User: The target is a DUF1127 domain-containing protein from Rhodobacterales.

Target sequence: MASITTNTTTRDTFFANLRASVADAFRSAVQMRQYRATVTQLSALSTRELDDLGIARCEIKSVSRTAVYGI

Starting binder: SRIRDAALRELERQARHMGEGAQRFYFTVPDARGERLRVRILLLRDDLTGRWHAIAKDLSADDASLRERFFRALAGQDFASLEAIADTVAAVLN

The predicted pose of the binder on its target:
């Protein structure tokens, strides 16, 4: 049973890092889906409906990116 | 407050049928004088955290200072819940 504690600690760290990486990939996929959906929804709005929200048509992608990604 | 309760009721009603992406939340609330103000907010829910992000907003108030305060309180802000959004709306409009 030599190194079990060391191997267990190293393996626990490895799996924690792997789990975090998978969670980040999943969040990125969800964000991409939300971004695409938001762009589609805003692009389908009439000019009046966009004006009601204070969004210029040329701003749709920028507004959607900021909303989903914060940048 | 009367404004908060009105806003929260409408936010909850409309969120029940929310699809993917950002969704429009158009509703009215009474102002301090009892007149109806139109509120238009574009909200995105982060499905992983349950938090809300306010993207764009419009308010039918004539007062430019009030519209600016409404903008600054909501635009680009994150909220823990619809109740927090309603609290913010009420705080600005009172």
């Amino acid at each position: 049973m030599a190194s079990i504690t060391t191997n267990t600690t190293t393996r626990d760290t490895f799996f924690a890092n792997l789990r975090a990486s998978v969670a980040d990939a999943f969040r990125s996929a969800v964000q991409m889906r939300q971004y695409r959906a938001t762009v589609t929804q805003l692009s389908a709005l009439s000019t009046r409906e966009l004006d009601d929200l204070g969004i210029a048509r040329c701003e749709i992608k920028s507004v959607s990116r900021t909303a989903v990604y914060g940048i | 407050s009367r404004i908060r309760d009105a806003a929260l009721r409408e936010l909850e009603r409309q969120a029940r049928h929310m699809g993917e992406g950002a969704q429009r939340f158009y509703f009215t609330v009474p102002d301090a004088r009892g007149e109806r103000l139109r509120v238009r907010i574009l909200l995105l829910r982060d499905d992983l955290t349950g938090r809300w992000h306010a993207i764009a907003k419009d308010l039918s108030a004539d007062d430019a200072s009030l519209r600016e305060r409404f903008f600054r309180a909501l635009a680009g802000q994150d909220f823990a819940s619809l109740e927090a959004i309603a609290d913010t709306v009420a705080a600005v409009l009172n």

All structures and binding effects discussed here are predictions, not experimental measurements.

What do the binder mutations E20D and R45D do?

Reply: Computed binding goes down. In the start, our reference, loop residue E20 forms a salt bridge with target R33, and strand residue R45 makes a backbone hydrogen bond to target Q34. The shorter aspartate may not reach R33, but the variant cannot be placed reliably.

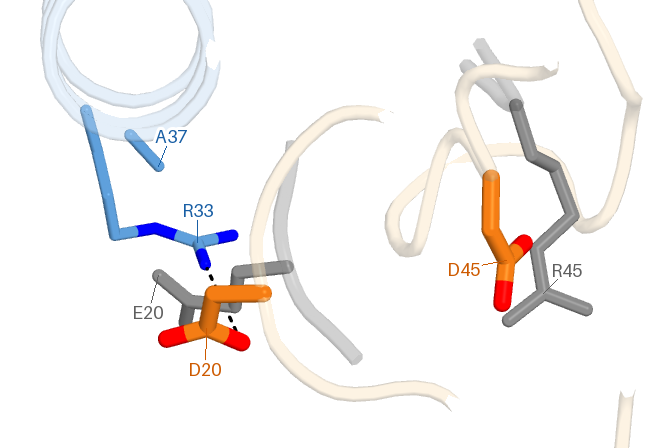
E20D and R45D near target R33 and A37, with old side chains gray, new ones orange and target residues blue. The close-ups each come from a single predicted structure, whose polar contacts are dashed; the text follows the consensus of the predictions, so the two can differ.

User: What about D46A with L48I?

Reply: This variant comes out behind in the prediction, with an uncertain pose. Binder D46 pairs with target R27, while loop residue L48 rests against target F26 and R27. Alanine removes the charge and isoleucine changes the shape, and either could matter.

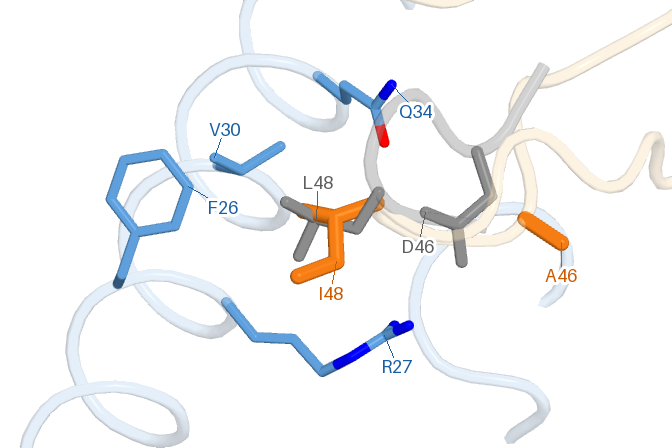
L48I and D46A overlaid on the reference pose, with target F26, R27, V30 and Q34.

User: And R24N with L44G?

Reply: Binding is less likely, by the model. On the binder's strands, R24 touches target L45 and L53 and pairs with E49, while L44 covers target A67 and V68. No clear pose emerges, plausibly because both replacements offer less nonpolar surface.

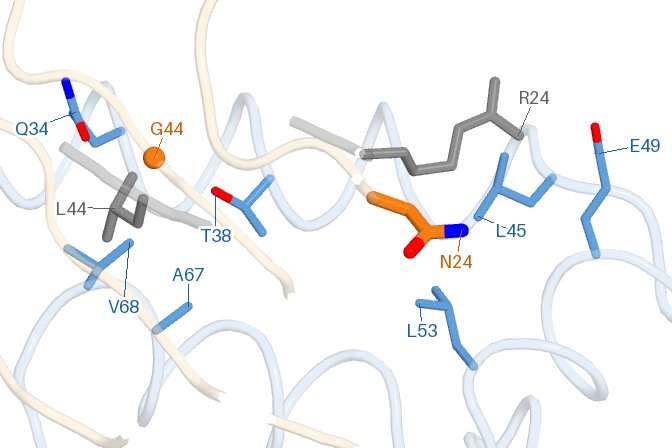
R24N and L44G with target L45, E49, L53, A67 and V68.

User: How do T49Y and H53M fare?

Reply: They fall behind in the prediction. Binder T49 only grazes target R27 from a loop, whereas H53, on the third strand, lies against target A67. The new side chains have no dependable placement, leaving the cause open.

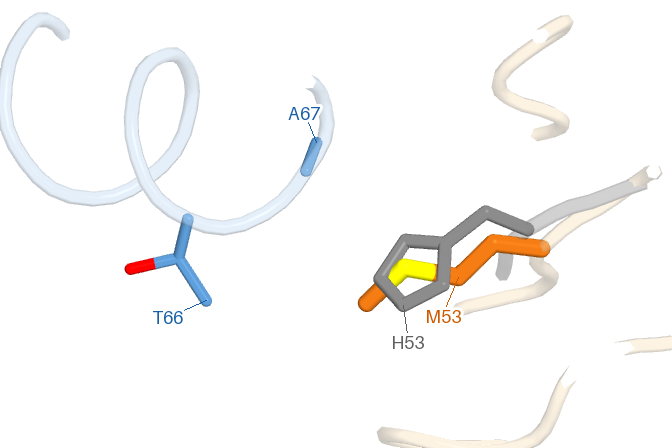
H53M overlaid on the reference pose, beside target T66 and A67.

User: What happens with D47E and F71R?

Reply: The modelled interface improves, and this becomes the reference. Binder D47 only brushes target Q34, but the longer E47 reaches from its loop to target V30 and Q34 and forms a salt bridge with R33. Helix position 71 makes no lasting contact either way, which points to E47 without isolating it.

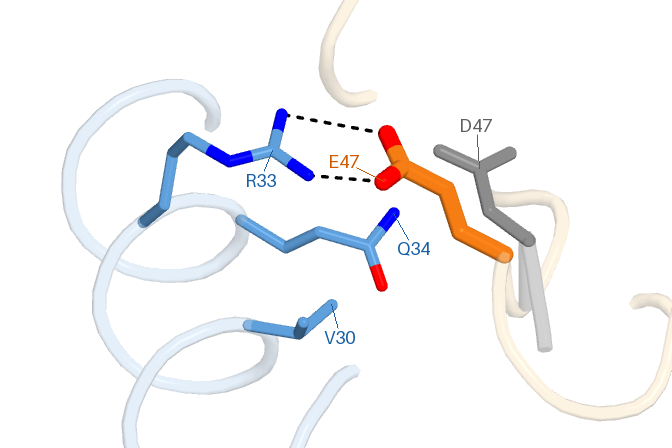
D47E with target V30, R33 and Q34.

User: What of R24G with L44E?

Reply: Computed binding drops sharply, and the pose is unresolved. Glycine cannot supply R24's contacts with target L45, E49 and L53, and glutamate probably suits the nonpolar target A67 and V68 poorly.

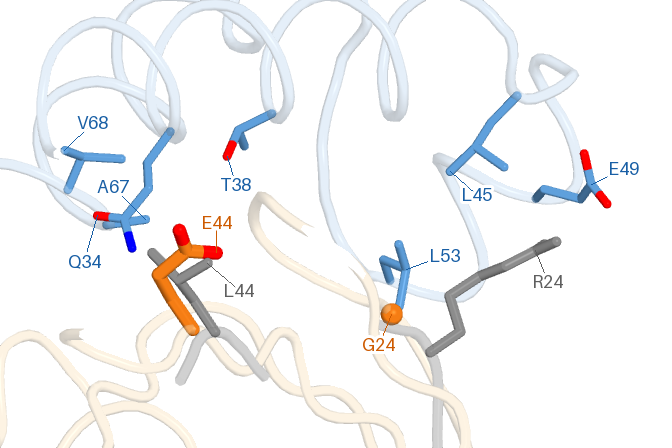
L44E and R24G with target L45, E49, L53, A67 and V68.

User: Suppose the mutations are R24F and L48F?

Reply: The variant comes out far behind in the prediction, without a trustworthy pose. F24 cannot form the salt bridge to target E49, and a rigid ring at 48 may fit target F26 and R27 less well than leucine does.

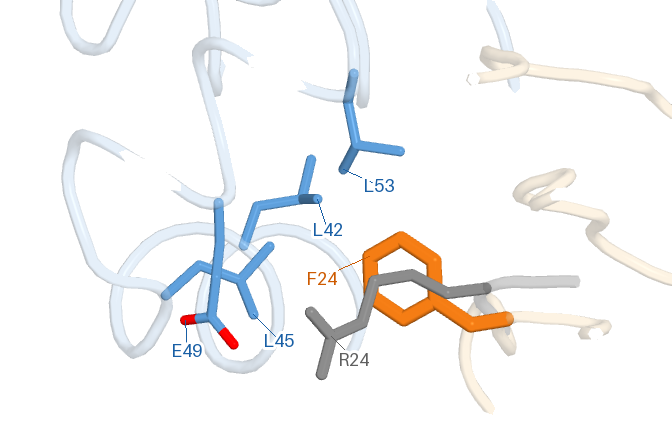
R24F with target L42, L45, E49 and L53.

User: And G21E with L48E?

Reply: The modelled interface deteriorates badly. Binder G21 sits in a loop skimming target A37, T38 and Q41, where a side chain may not fit. E48 would put a charge beside target F26. Both are inferences, since the variant's placement is uncertain.

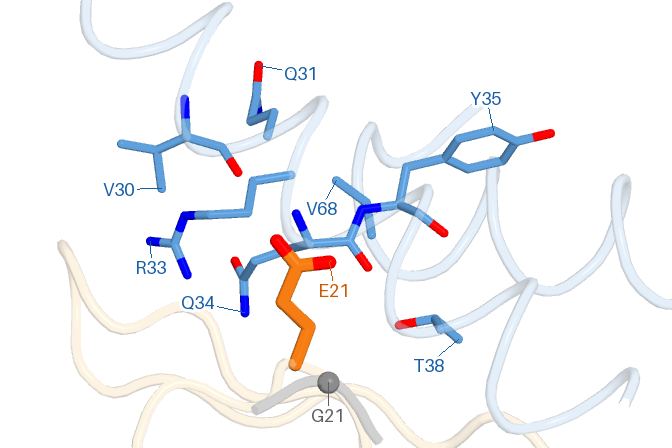
G21E overlaid on the reference pose, near target Q34, Y35 and T38.

User: What do E47D and D58T do?

Reply: Computed binding is about level, so the reference stays. Binder D47 gives up target V30 and R33, and H53 loses target A67. Strand residue 58, previously against target D52, now hydrogen-bonds to that residue's backbone and touches target L53, perhaps offsetting the losses.

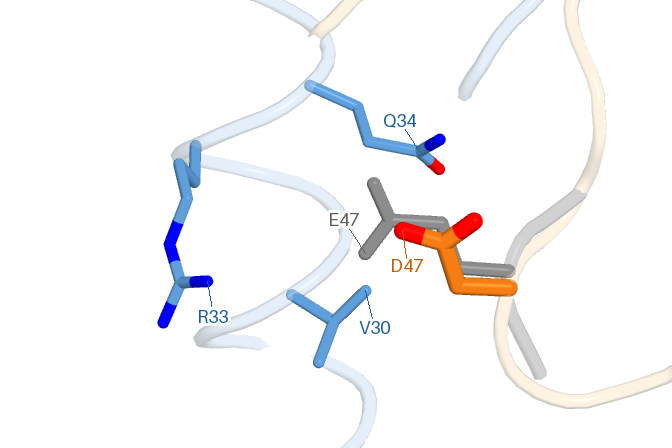
E47D with target V30, R33 and Q34.

User: How about R45E with D62P?

Reply: The model finds binding much less likely and settles on no pose. Binder R45 holds target Q34 through a backbone hydrogen bond, and loop residue D62 has no stable contact, so the contacts explain little. Proline might distort that loop.

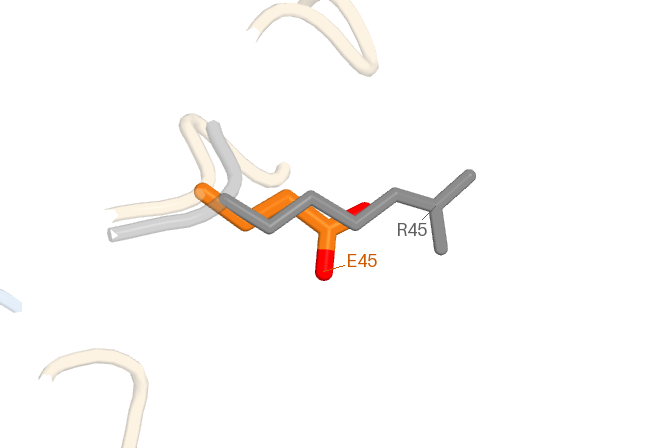
R45E overlaid on the reference pose, with no target residue close enough to draw.

User: And R24F with R40Y?

Reply: Computed binding falls. Binder R24 pairs with target E49, and strand residue R40 lies against target D52. The new arrangement is unclear, but removing two positive charges beside these acidic residues is a plausible cost.

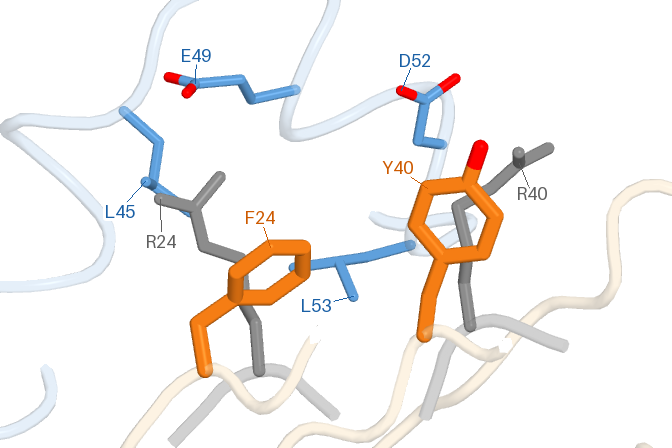
R24F and R40Y with target L45, E49, D52 and L53.

User: What comes of E47P and K57A?

Reply: This variant comes out far ahead in the prediction and becomes the reference. P47 keeps contact with target V30 while giving up the R33 salt bridge, and strand position 57 loses a glancing touch on target L53. Elsewhere, binder G21 gains a backbone hydrogen bond to target Q34, and binder I55 leaves target V63. Proline may stiffen the loop favorably, though the mutations cannot be credited separately.

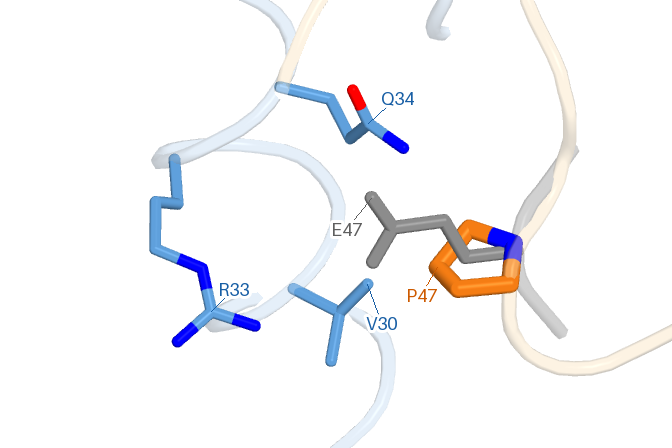
E47P with target V30, R33 and Q34.

User: What about L48D with H53W?

Reply: The modelled interface deteriorates greatly. L48 nestles against target F26, R27 and V30, whereas D48 hardly reaches R27. Binder P47 also loses target V30, and G21 its bond to target Q34. Since W53 still meets target A67, losing the hydrophobic leucine is the likelier cause.

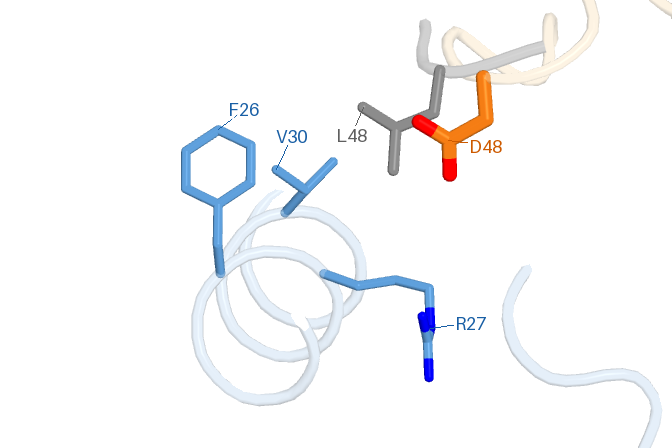
L48D with target F26, R27 and V30.

User: How do R24M and Y26R compare?

Reply: Computed binding goes up, making this the reference. R24 touches target L45 and pairs with E49, while its strand neighbor Y26 makes little contact. Now M24 covers target L45 and L53, and R26 takes over the salt bridge. Dividing the nonpolar and charged roles seems to suit this patch.

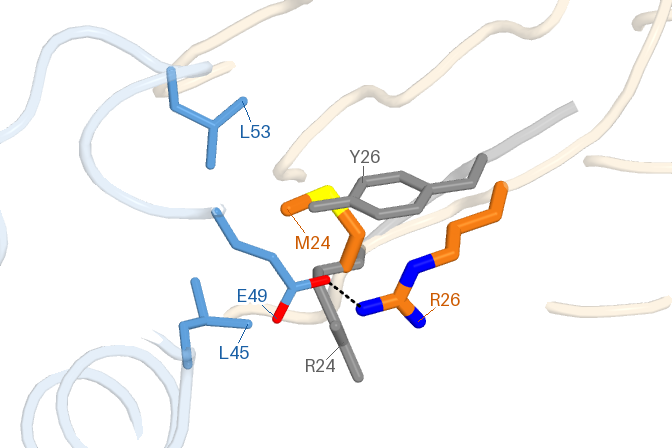
R24M and Y26R with target L45, E49 and L53.

User: And E20R with A56L?

Reply: Binding becomes far less likely, by the model, with no reliable pose. Target R33, the partner of binder E20, could repel an arginine. Strand residue A56 fits against target L53, where leucine may be too bulky.

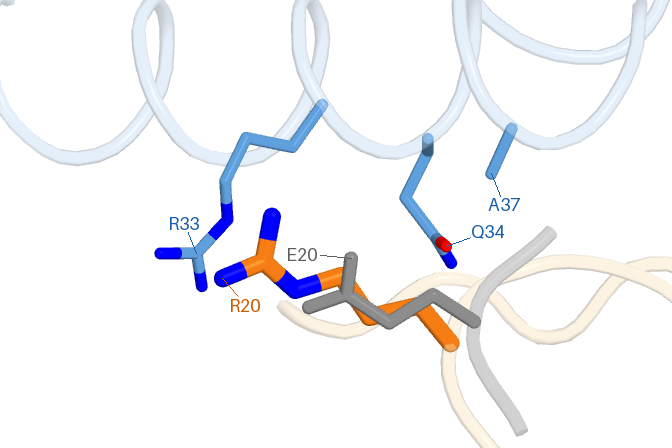
E20R overlaid on the reference pose, near target R33, Q34 and A37.

User: What do R45E and D58R do?

Reply: The prediction is essentially unchanged, and the reference stands. E45 keeps the backbone hydrogen bond to target Q34, suggesting that D62P is the larger problem in the earlier pair. Unlike the loosely touching D58, R58 hydrogen-bonds to the backbone of target D52 and L53, but binder M24 loses target L45.

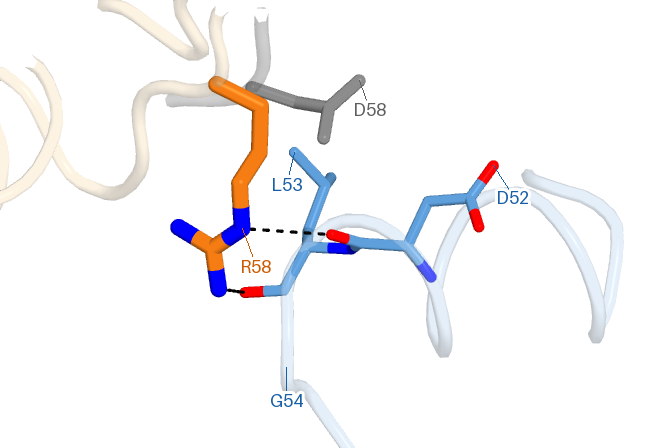
D58R with target D52, L53 and G54.

User: Which design is best overall, and what does this target want?

Reply: The best carries R24M, Y26R, D47P, K57A and F71R. It is predicted far ahead of the start, with a confidently modelled interface.

Final binder: SRIRDAALRELERQARHMGEGAQMFRFTVPDARGERLRVRILLLRDPLTGRWHAIAADLSADDASLRERFRRALAGQDFASLEAIADTVAAVLN

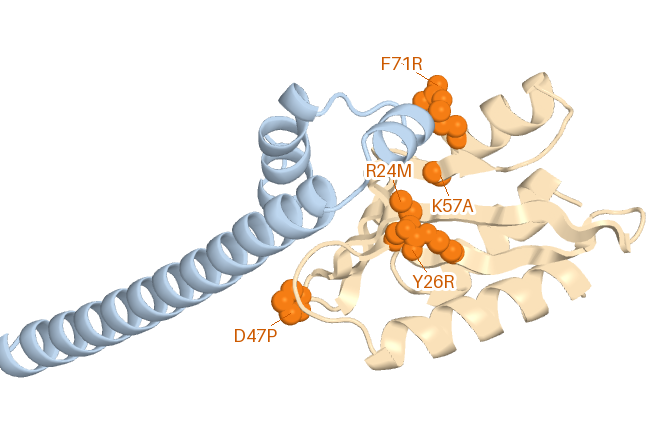
The final complex, with the target pale blue, the binder pale orange and side chains that differ from the start as orange spheres.

The predictions favor nonpolar binder side chains on the target's hydrophobic patches: L48 and P47 around target F26 and V30, L44 on target A67 and V68, M24 on target L45 and L53, and a small A56 beside L53. Complementary charges flank these, with binder E20, R26 and R40 meeting target R33, E49 and D52, respectively. Binder G21, A22 and R45 add backbone hydrogen bonds to target Q34 and T38.

Because the mutations come in pairs, individual preferences remain inferences. The predictions disfavor variants with acidic residues at binder positions 44 or 48, glycine at 44, a small or aromatic residue at 24, or a shortened or reversed charge at 20.